Side-chain substitutions in a nanobody against a bacterial luciferase domain-containing protein

The target is a luciferase domain-containing protein from bacteria, and the sequence used here may represent a single domain of it. The binder is a nanobody (VHH) of 118 residues. All structures and binding effects are computed, not measured.

Target sequence: MDTPSVNRIAETVSAWPGIQTDRLPSNGTDFLLGRREIGHVHGNDSVDIPFPRRVRDELVAAGRAQPHHWLVQSGWVTIPLCTATDVERAIELLKLSYELAVN

Starting nanobody sequence: QVQLQESGGGLVQAGGSLRLSCAASGYTVSSINMGWYRQAPGKEREFVAAILSDGDTLYADSVKGRFTISRDNAKNTVYLQMNSLKPEDTAVYYCAAIFLKEGDKVYWGQGTQVTVSS

Predicted complex (target, then binder):
Amino acid sequence: MDTPSVNRIAETVSAWPGIQTDRLPSNGTDFLLGRREIGHVHGNDSVDIPFPRRVRDELVAAGRAQPHHWLVQSGWVTIPLCTATDVERAIELLKLSYELAVN
Amino acid sequence: QVQLQESGGGLVQAGGSLRLSCAASGYTVSSINMGWYRQAPGKEREFVAAILSDGDTLYADSVKGRFTISRDNAKNTVYLQMNSLKPEDTAVYYCAAIFLKEGDKVYWGQGTQVTVSS
């Protein structure tokens, strides 16, 4: 995905109350709420988001996200960023992770 | 530099047990996600088990109830106890250190052969 579209993810998420951002290697961005990770972006390529296992299973079964490549049995999901629709879905699922963290 | 050294592989009869070890250097095993993966001839490398930095453990369905992952922080070592071994468990077993925030960087050991005879 192009850089402006990926930057929109960080611009959107960083505006949420309490979000801190950290720079990661390989042009990555980490989104934190206190000590809890909300999710992170790998360059322009993908977003990884941690969920409770049951939520992860529902998202994967619905085709909303993929299992994490290496931790395939974990609560982590991956959203490849291939289209503008993927960027919108990444923001939506980051919002879900955020809402679970604030509640 | 992250380095992983597996040991404990070998030849064992079906129904037997083995314990694999993965000694780590260059980082602390309790601070990251550690895993075991295996690769049979002609197949893709597949997930077996992981112990996450928070202590949670994960298992592939094919090994649940038979394999146990653990870590010994004093020895900076991760273990895979393999019980009730079957011929389909035959593979090269690889220890992995998984750094999620470094672009999903995975450091691999050299592998240790496990062969289960019928």

Residues are numbered sequentially along each chain, not by an antibody scheme. The site on the target combines strand residues, including L24, D30, E37, H40, H42, D48 and W76, with a loop stretch that contains H68 and W70 through S74.

In the starting complex, nanobody framework residues Y37 and W108 and CDR3 residue V106 lie against target W70, and Y37 also hydrogen-bonds to its backbone. Nanobody N33, L52 and L100 meet target L71, while F47 and L58 cover the stretch from V72 to S74. From CDR3, K101 forms salt bridges with target D30 and E37, and D104 hydrogen-bonds to target H42 and H68. Each step makes one substitution in the best design so far and is compared with that design.

Step 1. I98→R, in CDR3, is predicted to weaken binding severely. The isoleucine makes only marginal contact with target W70 and L71. With arginine, the complex cannot be modelled reliably, so no new contacts can be assigned. A long, charged side chain is probably hard to accommodate beside these hydrophobic residues. The starting design is kept.

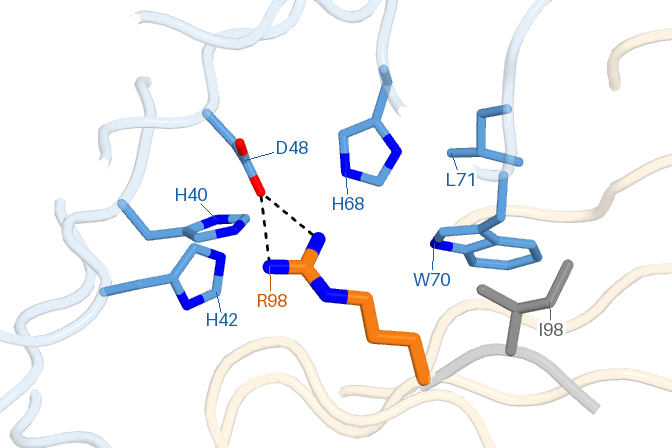
I98→R with target H40, H42, D48, H68, W70 and L71; in the close-ups, the old side chain is gray, the new one orange and target residues blue. Throughout, dashed lines are the polar contacts of just the one model drawn; the text counts only contacts that most of the models share.

Step 2. V106→G, also in CDR3, is predicted to be harmless. Valine rests against target W70, whereas glycine only grazes it. Nanobody I98 and D104 move into contact with W70, and D104 gains a backbone hydrogen bond to it. Meanwhile, nanobody L58 loses contact with target Q73, and L100 with target H68 and W76. These gains and losses may offset one another, and V106 is retained.

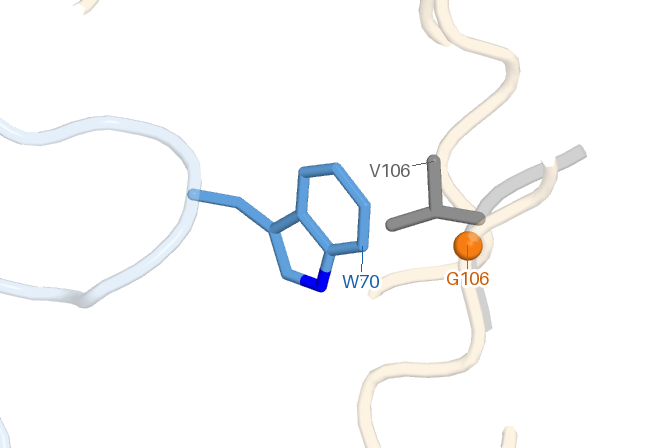
V106→G with target W70.

Step 3. D104→S, in CDR3, leaves predicted binding essentially unchanged. The aspartate hydrogen-bonds to target H42 and H68 but sits near target D48, another negative charge. Serine keeps the bond to H68 and exchanges the H42 bond for one to D48, while nanobody I98 gains contact with target L71. Relief of the charge repulsion may be balanced by the loss of the H42 interaction. D104 stays.

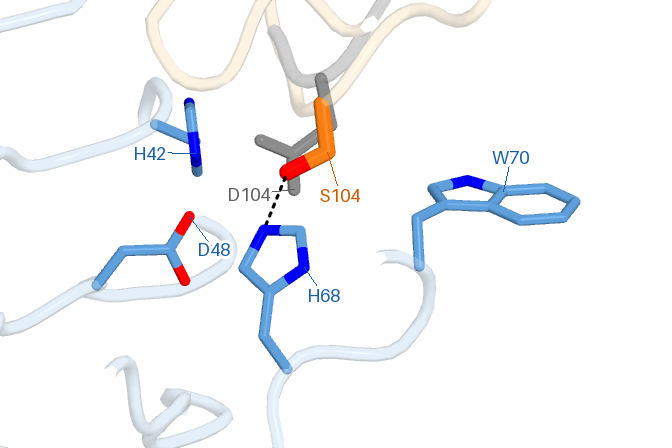
D104→S with target H42, D48, H68 and W70.

Step 4. For Y59→I, in CDR2, the prediction is neutral. Both tyrosine and isoleucine make only glancing contact with target Q73. The aromatic ring and its hydroxyl therefore appear to contribute little to the interface, and the substitution is not carried forward.

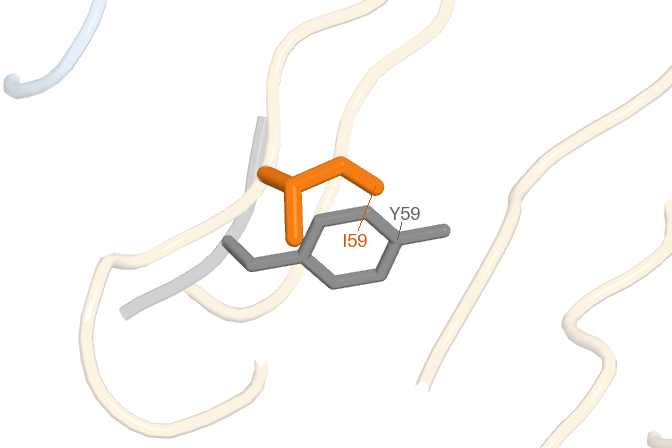
Y59→I, with no target residue near enough to be drawn.

Step 5. Y59→S has no appreciable predicted effect on binding. Serine, like tyrosine, just brushes target Q73. Nanobody E102, in CDR3, gains contact with target P25, without a net benefit. A small polar residue evidently serves about as well as a large one here, and the starting design remains the best design so far.

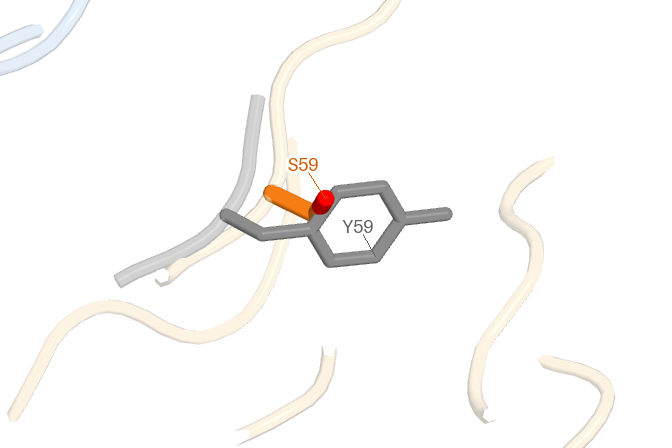
Y59→S, with no target residue within drawing range.

Step 6. L100→Y, in CDR3, is predicted to destabilize the complex. Leucine sits among target H68, L71 and W76, but the tyrosine variant gives no dependable binding geometry. The rigid, bulkier ring may not fit the space between these side chains, although no specific clash can be identified. The substitution is dropped.

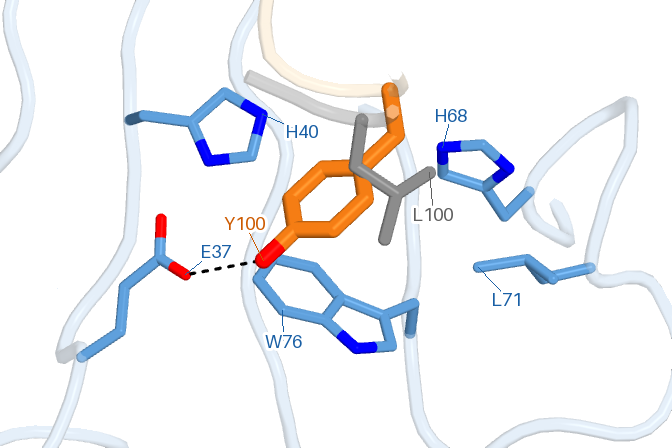
L100→Y with target E37, H40, H68, L71 and W76.

Step 7. L100→Q is predicted to strengthen binding. Glutamine preserves leucine's contacts with target L71 and W76, though not the one with H68 in this model, and nanobody I98 now lies against target W70. A slender, flexible side chain with a polar end may suit a recess lined by both histidines and hydrophobic residues better than leucine or tyrosine does. No new hydrogen bond is seen, so this explanation is tentative. The Q100 variant becomes the best design so far.

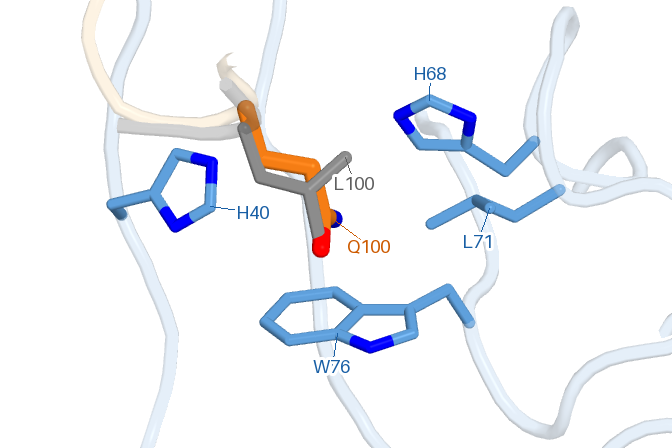
L100→Q with target H40, H68, L71 and W76.

Step 8. Y59→F is predicted to be neither helpful nor harmful. The substitution removes only the hydroxyl, and the faint contact with target Q73 persists. This agrees with the isoleucine and serine results, which place position 59 at the margin of the interface. Y59 is retained.

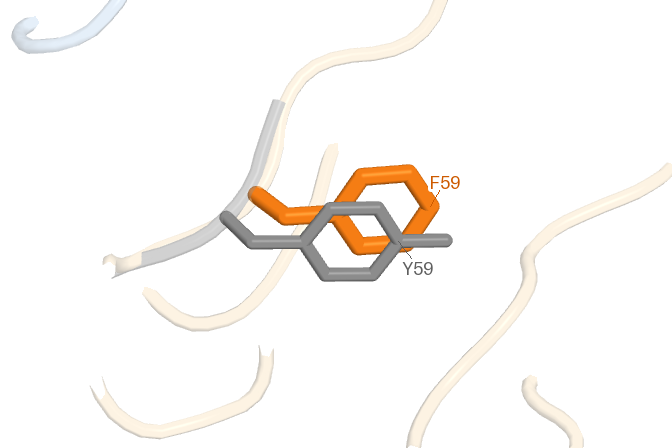
Y59→F, shown without target residues because none is close enough.

Step 9. With G103→Q, in CDR3, the predicted stability of the complex stays about the same. Glycine has only a light contact with target H42, whereas glutamine reaches across to lie against both H42 and S26. There is room for a side chain, but the extra contact brings no evident gain, perhaps because it is exposed to solvent. The substitution is not adopted.

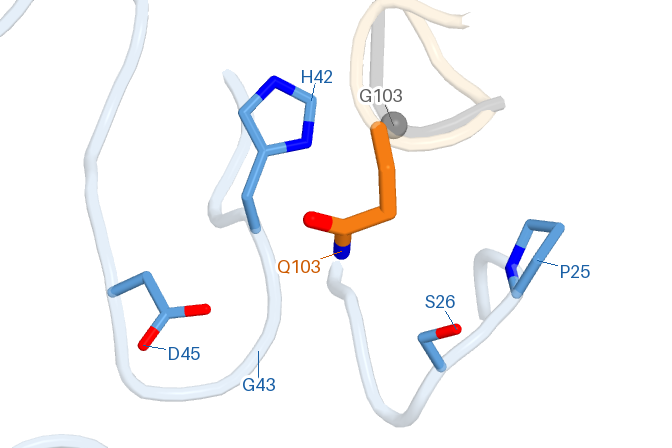
G103→Q with target P25, S26, H42, G43 and D45.

Step 10. G103→S is predicted to be harmless. Serine skims target S26 and H42, adding little to the glycine's slight contact with H42. Together with the glutamine result, this suggests that the loop does not depend on the special backbone flexibility of glycine at this position. G103 stays.

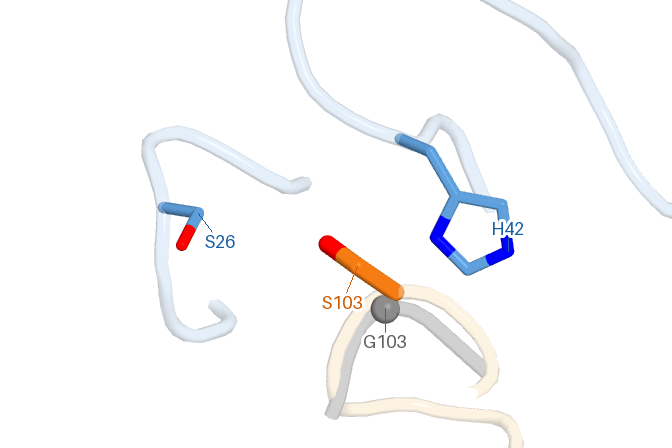
G103→S with target S26 and H42.

Step 11. N33→Y, in CDR1, is predicted to be strongly harmful. Asparagine lies against target L71, and the tyrosine variant cannot be placed on the target with confidence. Since nanobody L52 also meets L71, there may be too little room for an aromatic ring, even next to a hydrophobic partner. N33 is kept.

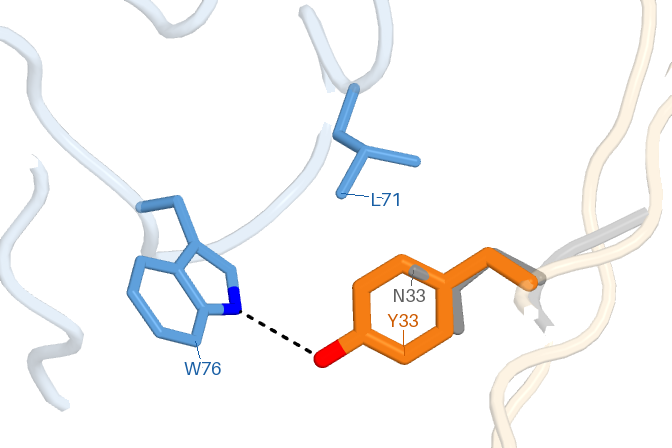
N33→Y with target L71 and W76.

Step 12. D104→E is predicted to weaken binding. In the best design so far, the aspartate hydrogen-bonds to target H68 and lies near the negatively charged target D48. Glutamate retains both features and adds contact with target W70, so the contacts alone do not explain the loss. Because the shorter serine is tolerated, the extra length may hold the charge in a less favorable place. The substitution is rejected.

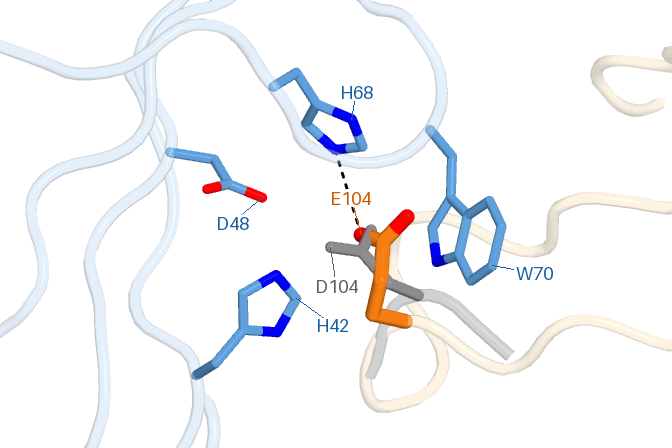
D104→E with target H42, D48, H68 and W70.

Step 13. L58→N, in CDR2, is predicted to stabilize the complex substantially. Leucine and asparagine both lie against target Q73 and S74, so a change of partners does not account for the gain. The two side chains are similar in size, and a plausible inference is that an amide matches this polar part of the loop better than a hydrocarbon. N58 joins Q100 in the best design so far.

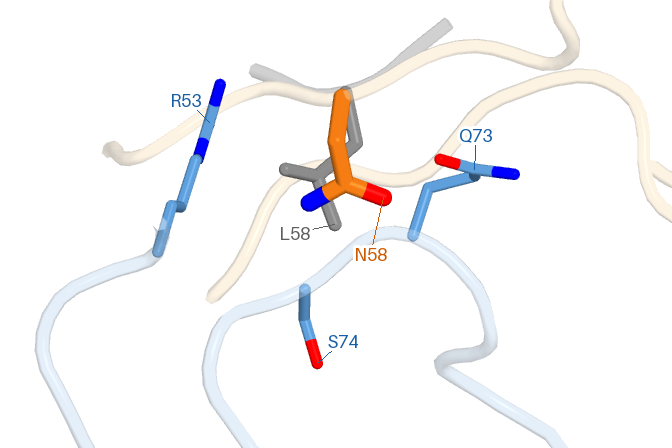
L58→N with target R53, Q73 and S74.

Step 14. T57→D, in CDR2, makes little difference to predicted binding. Neither threonine nor aspartate forms a persistent contact with the target, so the added charge finds no stable partner. Nanobody Q100, which reaches target H68 in the model of the best design so far, loses that contact without evident cost. T57 is retained.

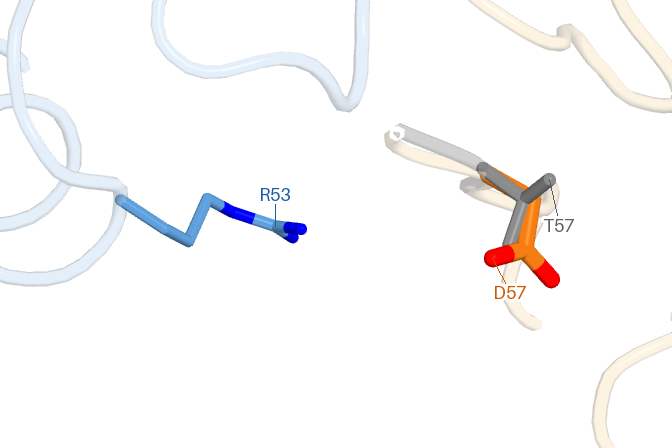
T57→D with target R53.

Step 15. N58→Y is predicted to be harmful. Tyrosine contacts the same target residues as asparagine, Q73 and S74, and again the contacts do not explain the difference. With leucine and tyrosine both ranking below asparagine, the position appears to favor a compact polar group over a hydrophobic or aromatic one. N58 stays.

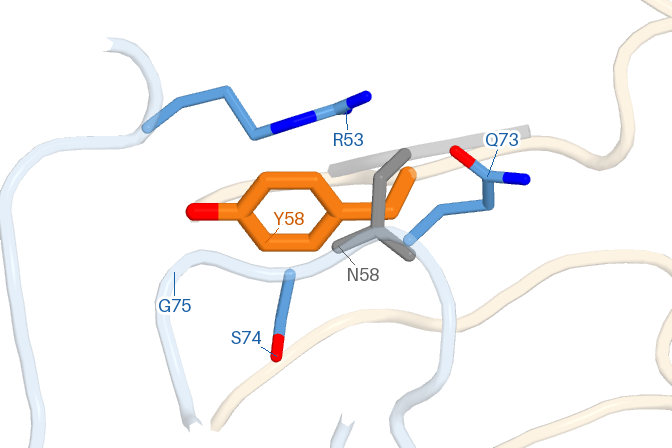
N58→Y with target R53, Q73, S74 and G75.

Step 16. For Y59→D, predicted binding is about equal to that of the best design so far. Aspartate keeps the tyrosine's marginal contact with target Q73, and nanobody Q100 again loses contact with target H68. Position 59 thus tolerates a negative charge as well as aliphatic, aromatic and small polar residues. The substitution is not carried forward.

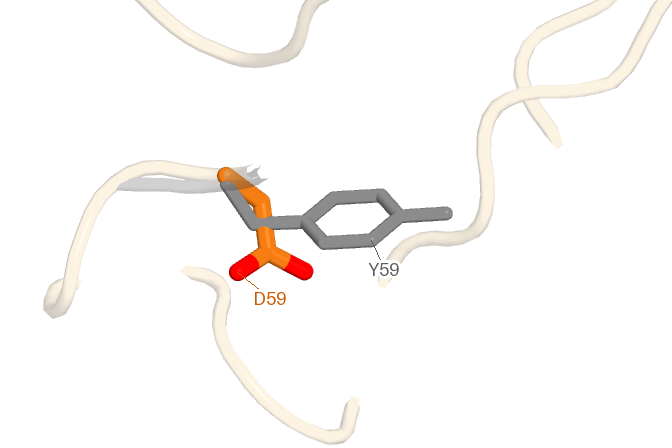
Y59→D, with no target residue close enough to appear.

The best design overall is L58→N/L100→Q, obtained in step 13. It is predicted to bind much more strongly than the starting nanobody, and its interface is modelled with confidence. In the final model, nanobody Q100 contacts target H40, H68 and W76.

Final nanobody sequence: QVQLQESGGGLVQAGGSLRLSCAASGYTVSSINMGWYRQAPGKEREFVAAILSDGDTNYADSVKGRFTISRDNAKNTVYLQMNSLKPEDTAVYYCAAIFQKEGDKVYWGQGTQVTVSS

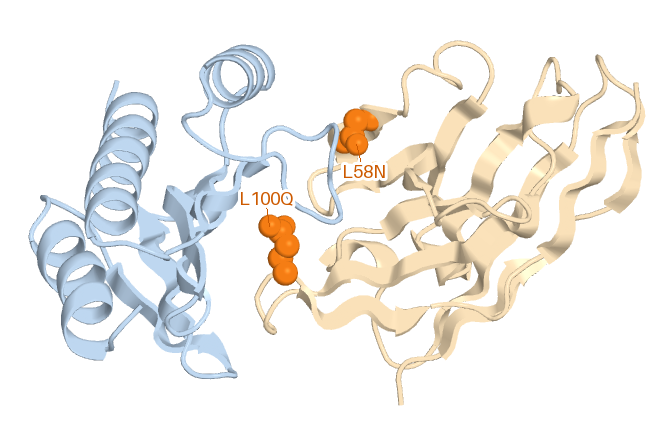
The whole final complex, with the target in pale blue, the nanobody in pale orange and the side chains that differ from the start as orange spheres.

On this target, the predictions favor a hydrophobic and aromatic surface around W70, supplied by nanobody Y37, I98, V106 and W108, although V106 can be trimmed without evident loss. Nanobody N33 and L52 cover target L71, F47 covers V72 and Q73, and K101 supplies a positive charge for D30 and E37. Y37, F47, L52, K101 and W108 are not varied, so their importance is inferred from contacts alone.

The predicted gains come from uncharged amides: a compact asparagine at nanobody position 58, against target Q73 and S74, and a flexible glutamine at position 100, among the target histidines and W76. Position 104 accepts a short hydrogen-bonding side chain, aspartate or serine, directed at target H68. Positions 57, 59 and 103 tolerate every substitution tried but gain nothing from them. The predictions disfavor arginine at 98, the longer glutamate at 104, and tyrosine at 33, 58 or 100.